Student: How does a nanobody grip a site where greasy helical side chains lie among acids, bases and loops with exposed backbone? The target is a carrier domain-containing protein from Eisenbergiella.

Target sequence: MMEKNIEKKVFNIFNKFVSGDRLDLLWNKERDSCLTSEIWGFSALDMLVLYFEIEKEFNIKAESYMVLEYGFSTVNKILRILQGGEVKG

Starting nanobody: QVQLVESGGGSVQPGGSLRLSCVVSGYTSSISTAGWFRQVPGKGLEWVSGIILSDGSAYYADSVKGRFTISQDNAKNTVYLQMNSLKPEDTAMYYCAASQKGRALFGKPAYWGKGTQVTVSS

Here is the predicted structure of the unmutated complex.
């Protein structure tokens, strides 16, 4: 329930930044690759907007995540943070 | 390829309003996000606002929330920043930025304009 729902929500957010065909490929093979690498191609602007999208969707504080861990550098790091946060709530 | 041209800057008194425009040209169909940054001489860039072009979701730095509104007109390939209740602290060069959707370009995943000056003084 929670982990599947969280992953689906994050996937849907990523679809705003990556075309669907390419997102399916990257999601299957590159969830540990840095989002700002050539593989994902996220800019600094993309990372900021992504961070706030996740803050809005999951009611978390974007500044806390950016300060604490740089935990938004890969898909799997984002999911790890959200799965821990969703246990609280 | 992709070019961003800002306009709408100028001088206003505190409490005044300005609307900045950023016209995006070139391969615009691949742009996923746009936003505004600003820079006071001698200081680093400060993010102001961002927008997801596919659904209009907008985000703001705390320093401008409630005073600034980012929006888009897809028919004109234009992103706007409506700035209300301006303060002297908002004085800066304002830069538009845009990013391509899920694609890496050699050397630059994002595009920047040359900036438009906003000056707020009494």
């Amino acid at each position: 329930m929670m982990e599947k729902n969280i992953e689906k929500k994050v996937f849907n957010i990523f679809n705003k930044f990556v075309s669907g065909d390419r997102l399916d490929l990257l999601w299957n093979k590159e969830r540990d690759s840095c989002l700002t690498s050539e593989i994902w191609g996220f800019s600094a602007l993309d990372m900021l907007v992504l961070y706030f999208e996740i803050e809005k969707e999951f009611n978390i504080k974007a500044e806390s995540y950016m300060v604490l861990e740089y935990g938004f550098s890969t898909v799997n790091k984002i999911l790890r943070i959200l799965q821990g946060g969703e246990v609280k709530g | 390829q992709v070019q961003l041209v800002e306009s709408g800057g100028g001088s206003v008194q505190p409490g005044g309003s300005l609307r900045l425009s950023c016209v995006v040209s070139g391969y615009t169909s691949s742009i996923s996000t746009a936003g505004w940054f600003r820079q006071v001489p001698g200081k680093g860039l400060e993010w102001v606002s961002g927008i997801i072009l596919s659904d209009g979701s907008a985000y703001y730095a705390d320093s401008v929330k409630g005073r600034f509104t980012i929006s888009q007109d897809n028919a004109k390939n234009t992103v706007y920043l409506q700035m209300n209740s301006l303060k002297p602290e908002d004085t800066a060069m304002y830069y538009c930025a845009a990013s391509q959707k899920g694609r890496a370009l050699f050397g630059k995943p994002a595009y920047w304009g040359k900036g438009t000056q906003v000056t707020v003084s009494s």

Tutor: It has to cover the nonpolar surface while giving any polar group it buries a partner. At the start, the nanobody's Thr33, Phe37, Trp47, Ile52 and Tyr59 lie against a target patch of Phe17, Leu45, Leu48, Val49 and Phe52, while CDR3 reaches toward the neighbouring loops. Numbering runs sequentially along each chain, with no antibody scheme. All structures and outcomes here are computed predictions about the interface, not measurements.

Student: What does K108R+A110N do in CDR3? Lys108 has no steady contact, and Ala110 grazes the target's Ser43.

Tutor: The pair is predicted to boost binding, so this mutant becomes the incumbent. Arg108 only brushes Ser43, Asn110 holds no contact, and the nanobody's Ala104 now rests on the target's Gly41. The loop may sit better, but the credit cannot be divided.

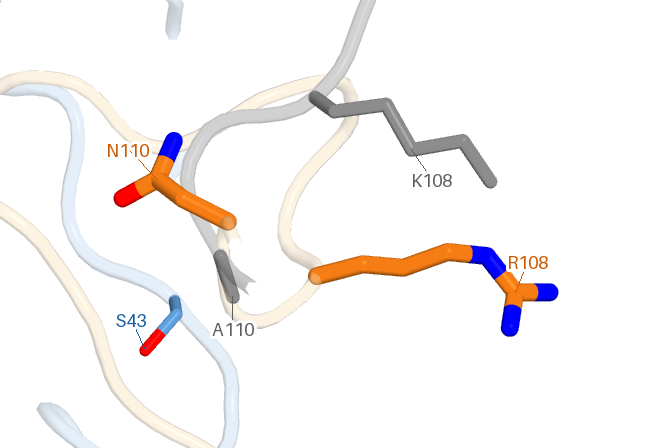
K108R+A110N near Ser43, with the old binder laid onto the new pose, old side chains in gray, new ones in orange and target residues in blue. Throughout, dashed lines are the polar contacts of just the one model drawn; only those that persist from model to model count as bonds in the text.

Student: And G102Y+R103N on top of that? In CDR3, Gly102 makes a backbone hydrogen bond with the target's Phe17, and Arg103 skims Gly41.

Tutor: Predicted affinity decreases, and the incumbent stays. Tyr102 keeps that bond, lies against the target's Val18, Arg22, Trp40 and Gly41, and hydrogen-bonds to Arg22 and the Glu38 backbone. Asn103 has no steady partner, however, and the nanobody's Ala104 loses its hold on Gly41 and Phe42. The ring may win its contacts by displacing the rest of the loop.

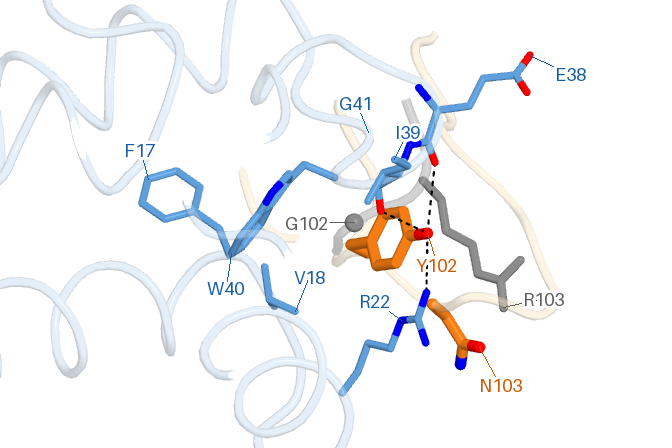
G102Y+R103N beside the target's Phe17, Val18, Arg22, Glu38, Trp40 and Gly41.

Student: How about S32A+A34V+F106E? In CDR1, Ser32 lightly touches the target's Lys16, Phe17 and Asp46, and Ala34 grazes Leu45. Phe106 in CDR3 just reaches Glu38.

Tutor: Here predicted affinity increases, and all three carry forward. Ala32 and Val34 keep the same faint contacts, while Glu106 has no steady one. The contacts do not explain the gain.

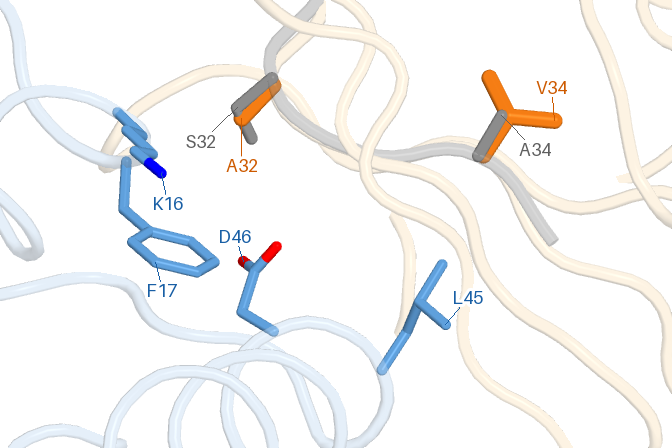
S32A+A34V near the target's Lys16, Phe17, Leu45 and Asp46.

Student: What of S54A+Y59F in CDR2? Ser54 brushes the target's Lys16. Tyr59 lies on Val49, Phe52 and Glu53 and hydrogen-bonds to Glu53 and Lys56.

Tutor: This mutant is predicted to diminish binding sharply. Phe59 preserves the packing but loses both hydrogen bonds, and Ala54 has no steady contact. The missing hydroxyl is the likely cause, since tyrosine suits a border between greasy and charged surface, though the two changes are not separated.

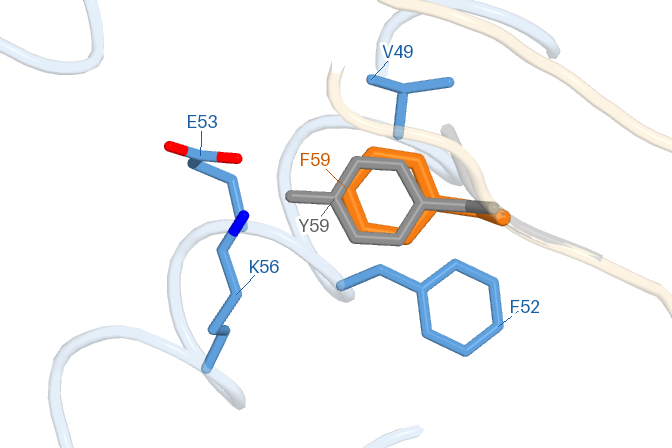
Y59F against the target's Val49, Phe52, Glu53 and Lys56.

Student: And K101T alone? Lys101 in CDR3 rests against the target's Phe17.

Tutor: Predicted affinity decreases steeply. Thr101 touches Phe17 and Phe42 and hydrogen-bonds to Asp46, but the backbone pairing shifts. The nanobody's Gly102 trades Phe17 for Trp40 and Gly41, and its Arg103 loses a bond to Gly41. Lysine's long chain may hold the loop in a better register.

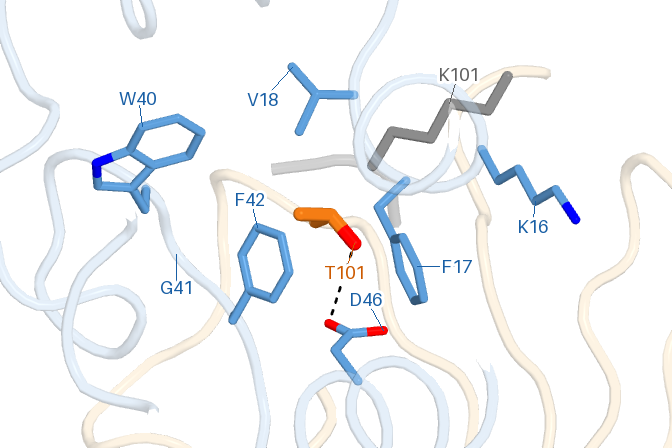
K101T among the target's Phe17, Trp40, Gly41, Phe42 and Asp46.

Student: What happens with A32Q? Ala32 sits at the edge of the target's Lys16, Phe17 and Asp46.

Tutor: A large decrease in affinity is predicted. The mutant has no reliable docked position, so its contacts cannot be read. Serine and alanine both fit here, which suggests glutamine is too big.

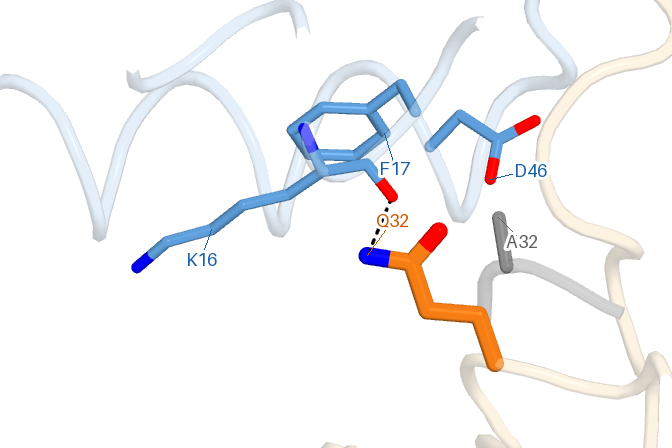
A32Q near the target's Lys16, Phe17 and Asp46.

Student: Consider G35K+G102E. Gly35 in CDR1 grazes the target's Leu45, and Gly102 has its backbone bond with Phe17.

Tutor: Together they are predicted to diminish binding greatly, and the nanobody's placement becomes uncertain. Lysine may force bulk and charge against Leu45, or position 102 may need glycine's flexibility, which would also fit the tyrosine mutant.

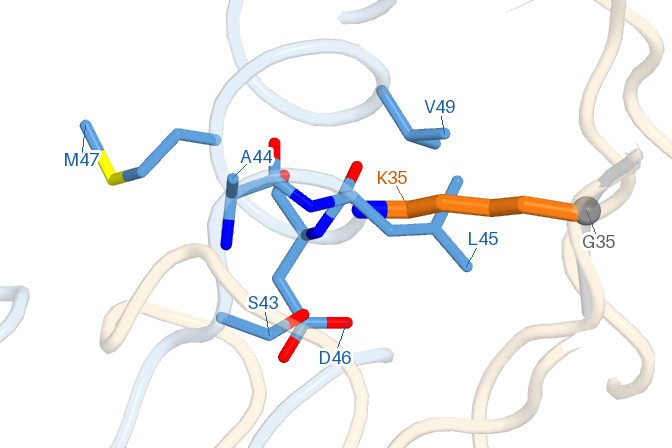
G35K near the target's Leu45, Asp46 and Val49, with the mutant laid onto the earlier design's pose.

Student: And S99R+K101E in CDR3? Ser99 hydrogen-bonds to the target's Ser43, while Lys101 leans on Phe17.

Tutor: Predicted affinity decreases heavily, with no dependable model of the complex. Arginine may crowd a space suited to serine. Glutamate, like threonine, lacks lysine's reach and positive charge, and it could be repelled by the target's Asp46.

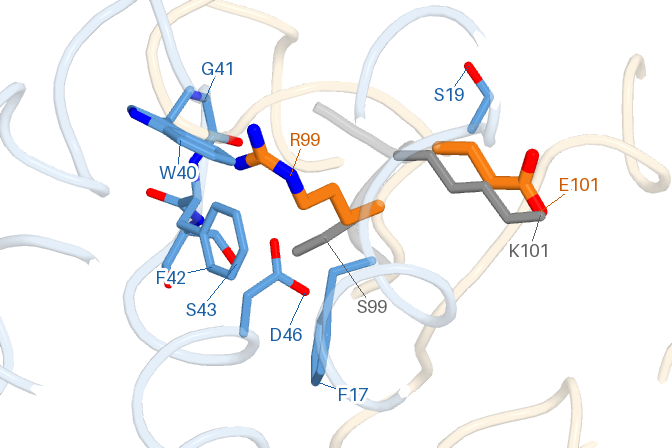
S99R+K101E near the target's Phe17, Ser43 and Asp46, with the mutant laid onto the earlier design's pose.

Student: What about S54Y+A104V? Ser54 has its faint contact with the target's Lys16. Ala104 touches Ser43 and makes a backbone hydrogen bond with Gly41.

Tutor: These are predicted to diminish binding severely, and no convincing arrangement emerges. Both add bulk, and a branched valine might disturb the close backbone approach, but either could be responsible.

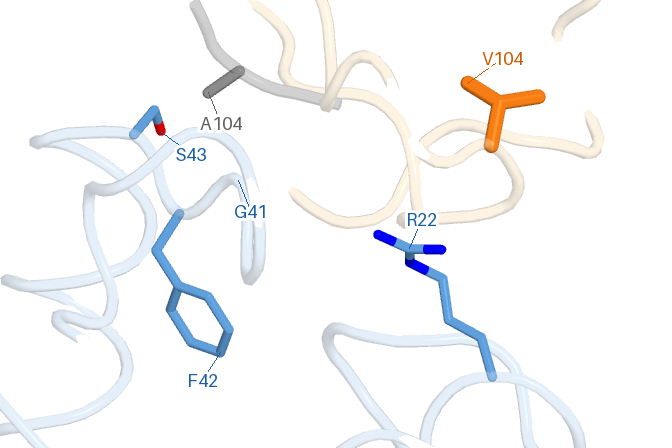
A104V near the target's Arg22, Gly41, Phe42 and Ser43, with the mutant laid onto the earlier design's pose.

Student: How does P109S fare? Pro109 in CDR3 sits against the target's Ser43.

Tutor: It is predicted to boost binding, making this the incumbent. Ser109 has no steady contact itself. The nanobody's Ser99 gains a hydrogen bond to Asp46, and its Lys101 meets Lys16 and bonds to the Asn15 backbone, while its Arg103 and Ala104 release Gly41. Removing proline's rigid ring probably lets CDR3 settle differently.

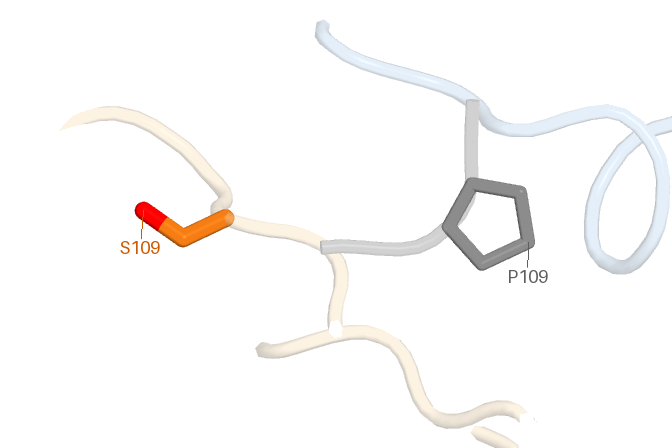
P109S with the old binder laid onto the new pose and no target residue close enough to draw.

Student: And S54R+L105H+R108T? Ser54 brushes the target's Lys16, and Leu105 in CDR3 skims Arg22. In this incumbent, Arg108 forms a salt bridge with Asp46, lies on Gly41 and Phe42, and hydrogen-bonds to the Phe17 and Gly41 backbones.

Tutor: Predicted affinity decreases by a wide margin. Arg54 bonds to the target's Asn15 backbone and His105 has no steady partner, while Thr108 retains only the Gly41 bond. Losing arginine's network is a plausible cause, though three changes arrive together.

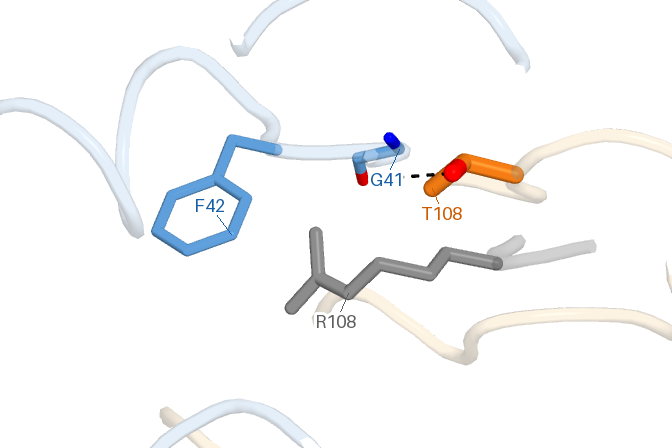
R108T near the target's Gly41 and Phe42, with the old binder laid onto the new pose.

Student: What does G50R+L105E give? Gly50 in CDR2 lightly touches the target's Leu45 and Val49, and Leu105 skims Arg22.

Tutor: A steep decrease in predicted affinity, with the docking left unresolved. Glycine may provide room for the target's hydrophobic helix face, where arginine would bring both crowding and an unpaired charge. The glutamate's share is unknown.

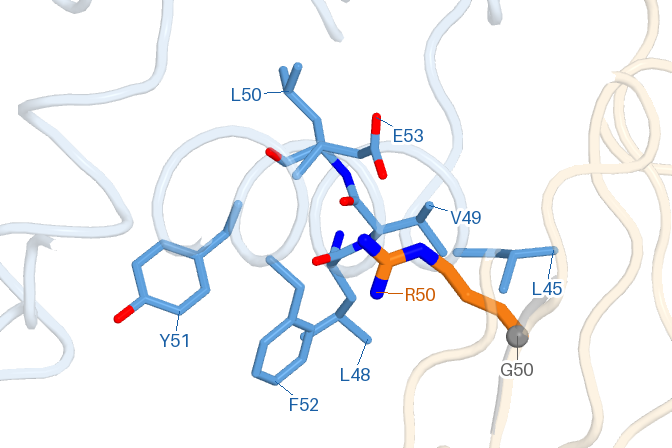
G50R near the target's Leu45, Leu48, Val49 and Phe52, with the mutant laid onto the earlier design's pose.

Student: And R108L by itself, replacing the arginine that links the target's Phe17, Gly41, Phe42 and Asp46?

Tutor: That is predicted to diminish binding strongly. Leu108 makes no steady contact, and the nanobody's Lys101 loses Asn15 and Lys16. This isolates position 108. Leucine can neither pair with an acid nor donate side-chain hydrogen bonds, and arginine's anchoring seems to steady other parts of the loop.

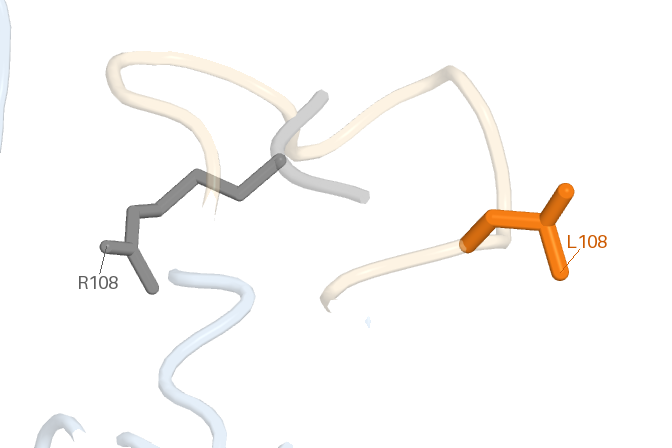
R108L with the old binder laid onto the new pose and no target residue close enough to draw.

Student: What about Y59I+R108Q? Tyr59 packs on the target's helix and bonds to Glu53 and Lys56, while Arg108 holds Asp46 and the nearby backbone.

Tutor: Predicted affinity decreases drastically, and no trustworthy complex appears. Isoleucine lacks the ring and hydroxyl, and glutamine is shorter than arginine and uncharged. Both losses agree with the earlier mutants, but their shares cannot be told apart.

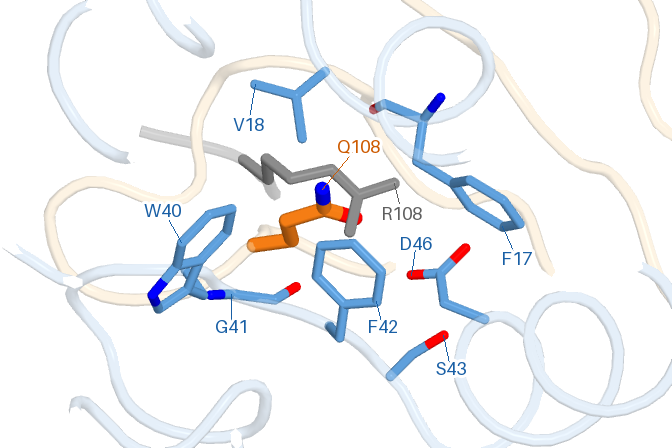
R108Q near the target's Phe17, Gly41, Phe42 and Asp46, with the mutant laid onto the earlier design's pose.

Student: And T33D in CDR1? Thr33 nestles against the target's Phe17 and Leu45 and hydrogen-bonds to Asp46.

Tutor: It is predicted to diminish binding greatly, leaving the placement in doubt. Threonine offers a methyl to the greasy residues and a hydroxyl to the acid. Aspartate offers neither and probably repels Asp46.

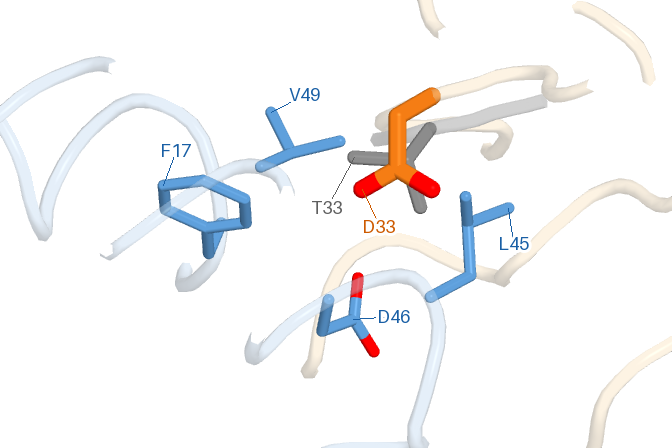
T33D near the target's Phe17, Leu45, Asp46 and Val49.

Student: What happens with N110Y? In the incumbent, Asn110 rests on the target's Ser43.

Tutor: Predicted affinity decreases substantially. Tyr110 keeps Ser43 and adds Leu45, and the nanobody's Thr33 gains Val49. These added contacts leave the loss unexplained, although a large ring might strain the loop.

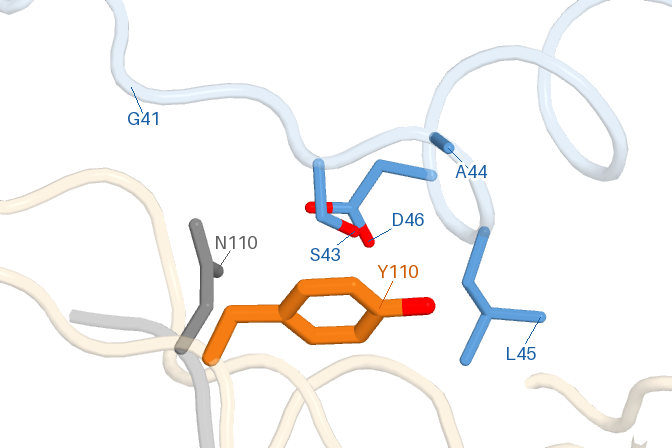
N110Y near the target's Ser43, Leu45 and Asp46.

Student: Which design comes out best overall?

Tutor: The one carrying S32A+A34V+F106E+K108R+P109S+A110N. Its predicted affinity is far above that of the start, with moderate confidence in the modelled interface.

Its sequence: QVQLVESGGGSVQPGGSLRLSCVVSGYTSSIATVGWFRQVPGKGLEWVSGIILSDGSAYYADSVKGRFTISQDNAKNTVYLQMNSLKPEDTAMYYCAASQKGRALEGRSNYWGKGTQVTVSS

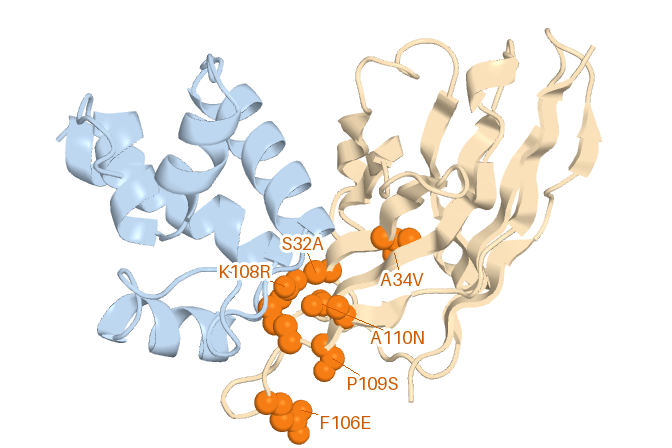
The whole final complex, with the target in pale blue, the binder in pale orange and side chains that differ from the start as orange spheres.

Student: So what does this target want from a binder?

Tutor: The predictions favor a hydrophobic cover with precisely placed polar groups. The nanobody's Phe37, Trp47 and Ile52 cover the greasy patch, and its Asp55 pairs with the target's Lys16, though none of these is varied. Tyrosine at 59 supplies a ring for Val49 and Phe52 and a hydroxyl for Glu53 and Lys56. The target's Asp46 is a hub, met by threonine at 33, serine at 99 and arginine at 108, which also bonds to exposed backbone. Lysine at 101 lies along Lys16, Phe17 and Val18.

They also favor a small residue at 32, serine over proline at 109 and, less certainly because those changes come in pairs, glycine at 35, 50 and 102. They disfavor acids near the target's Asp46, bulky charges against its hydrophobic face, and large rings at 102 or 110, even when those add contacts.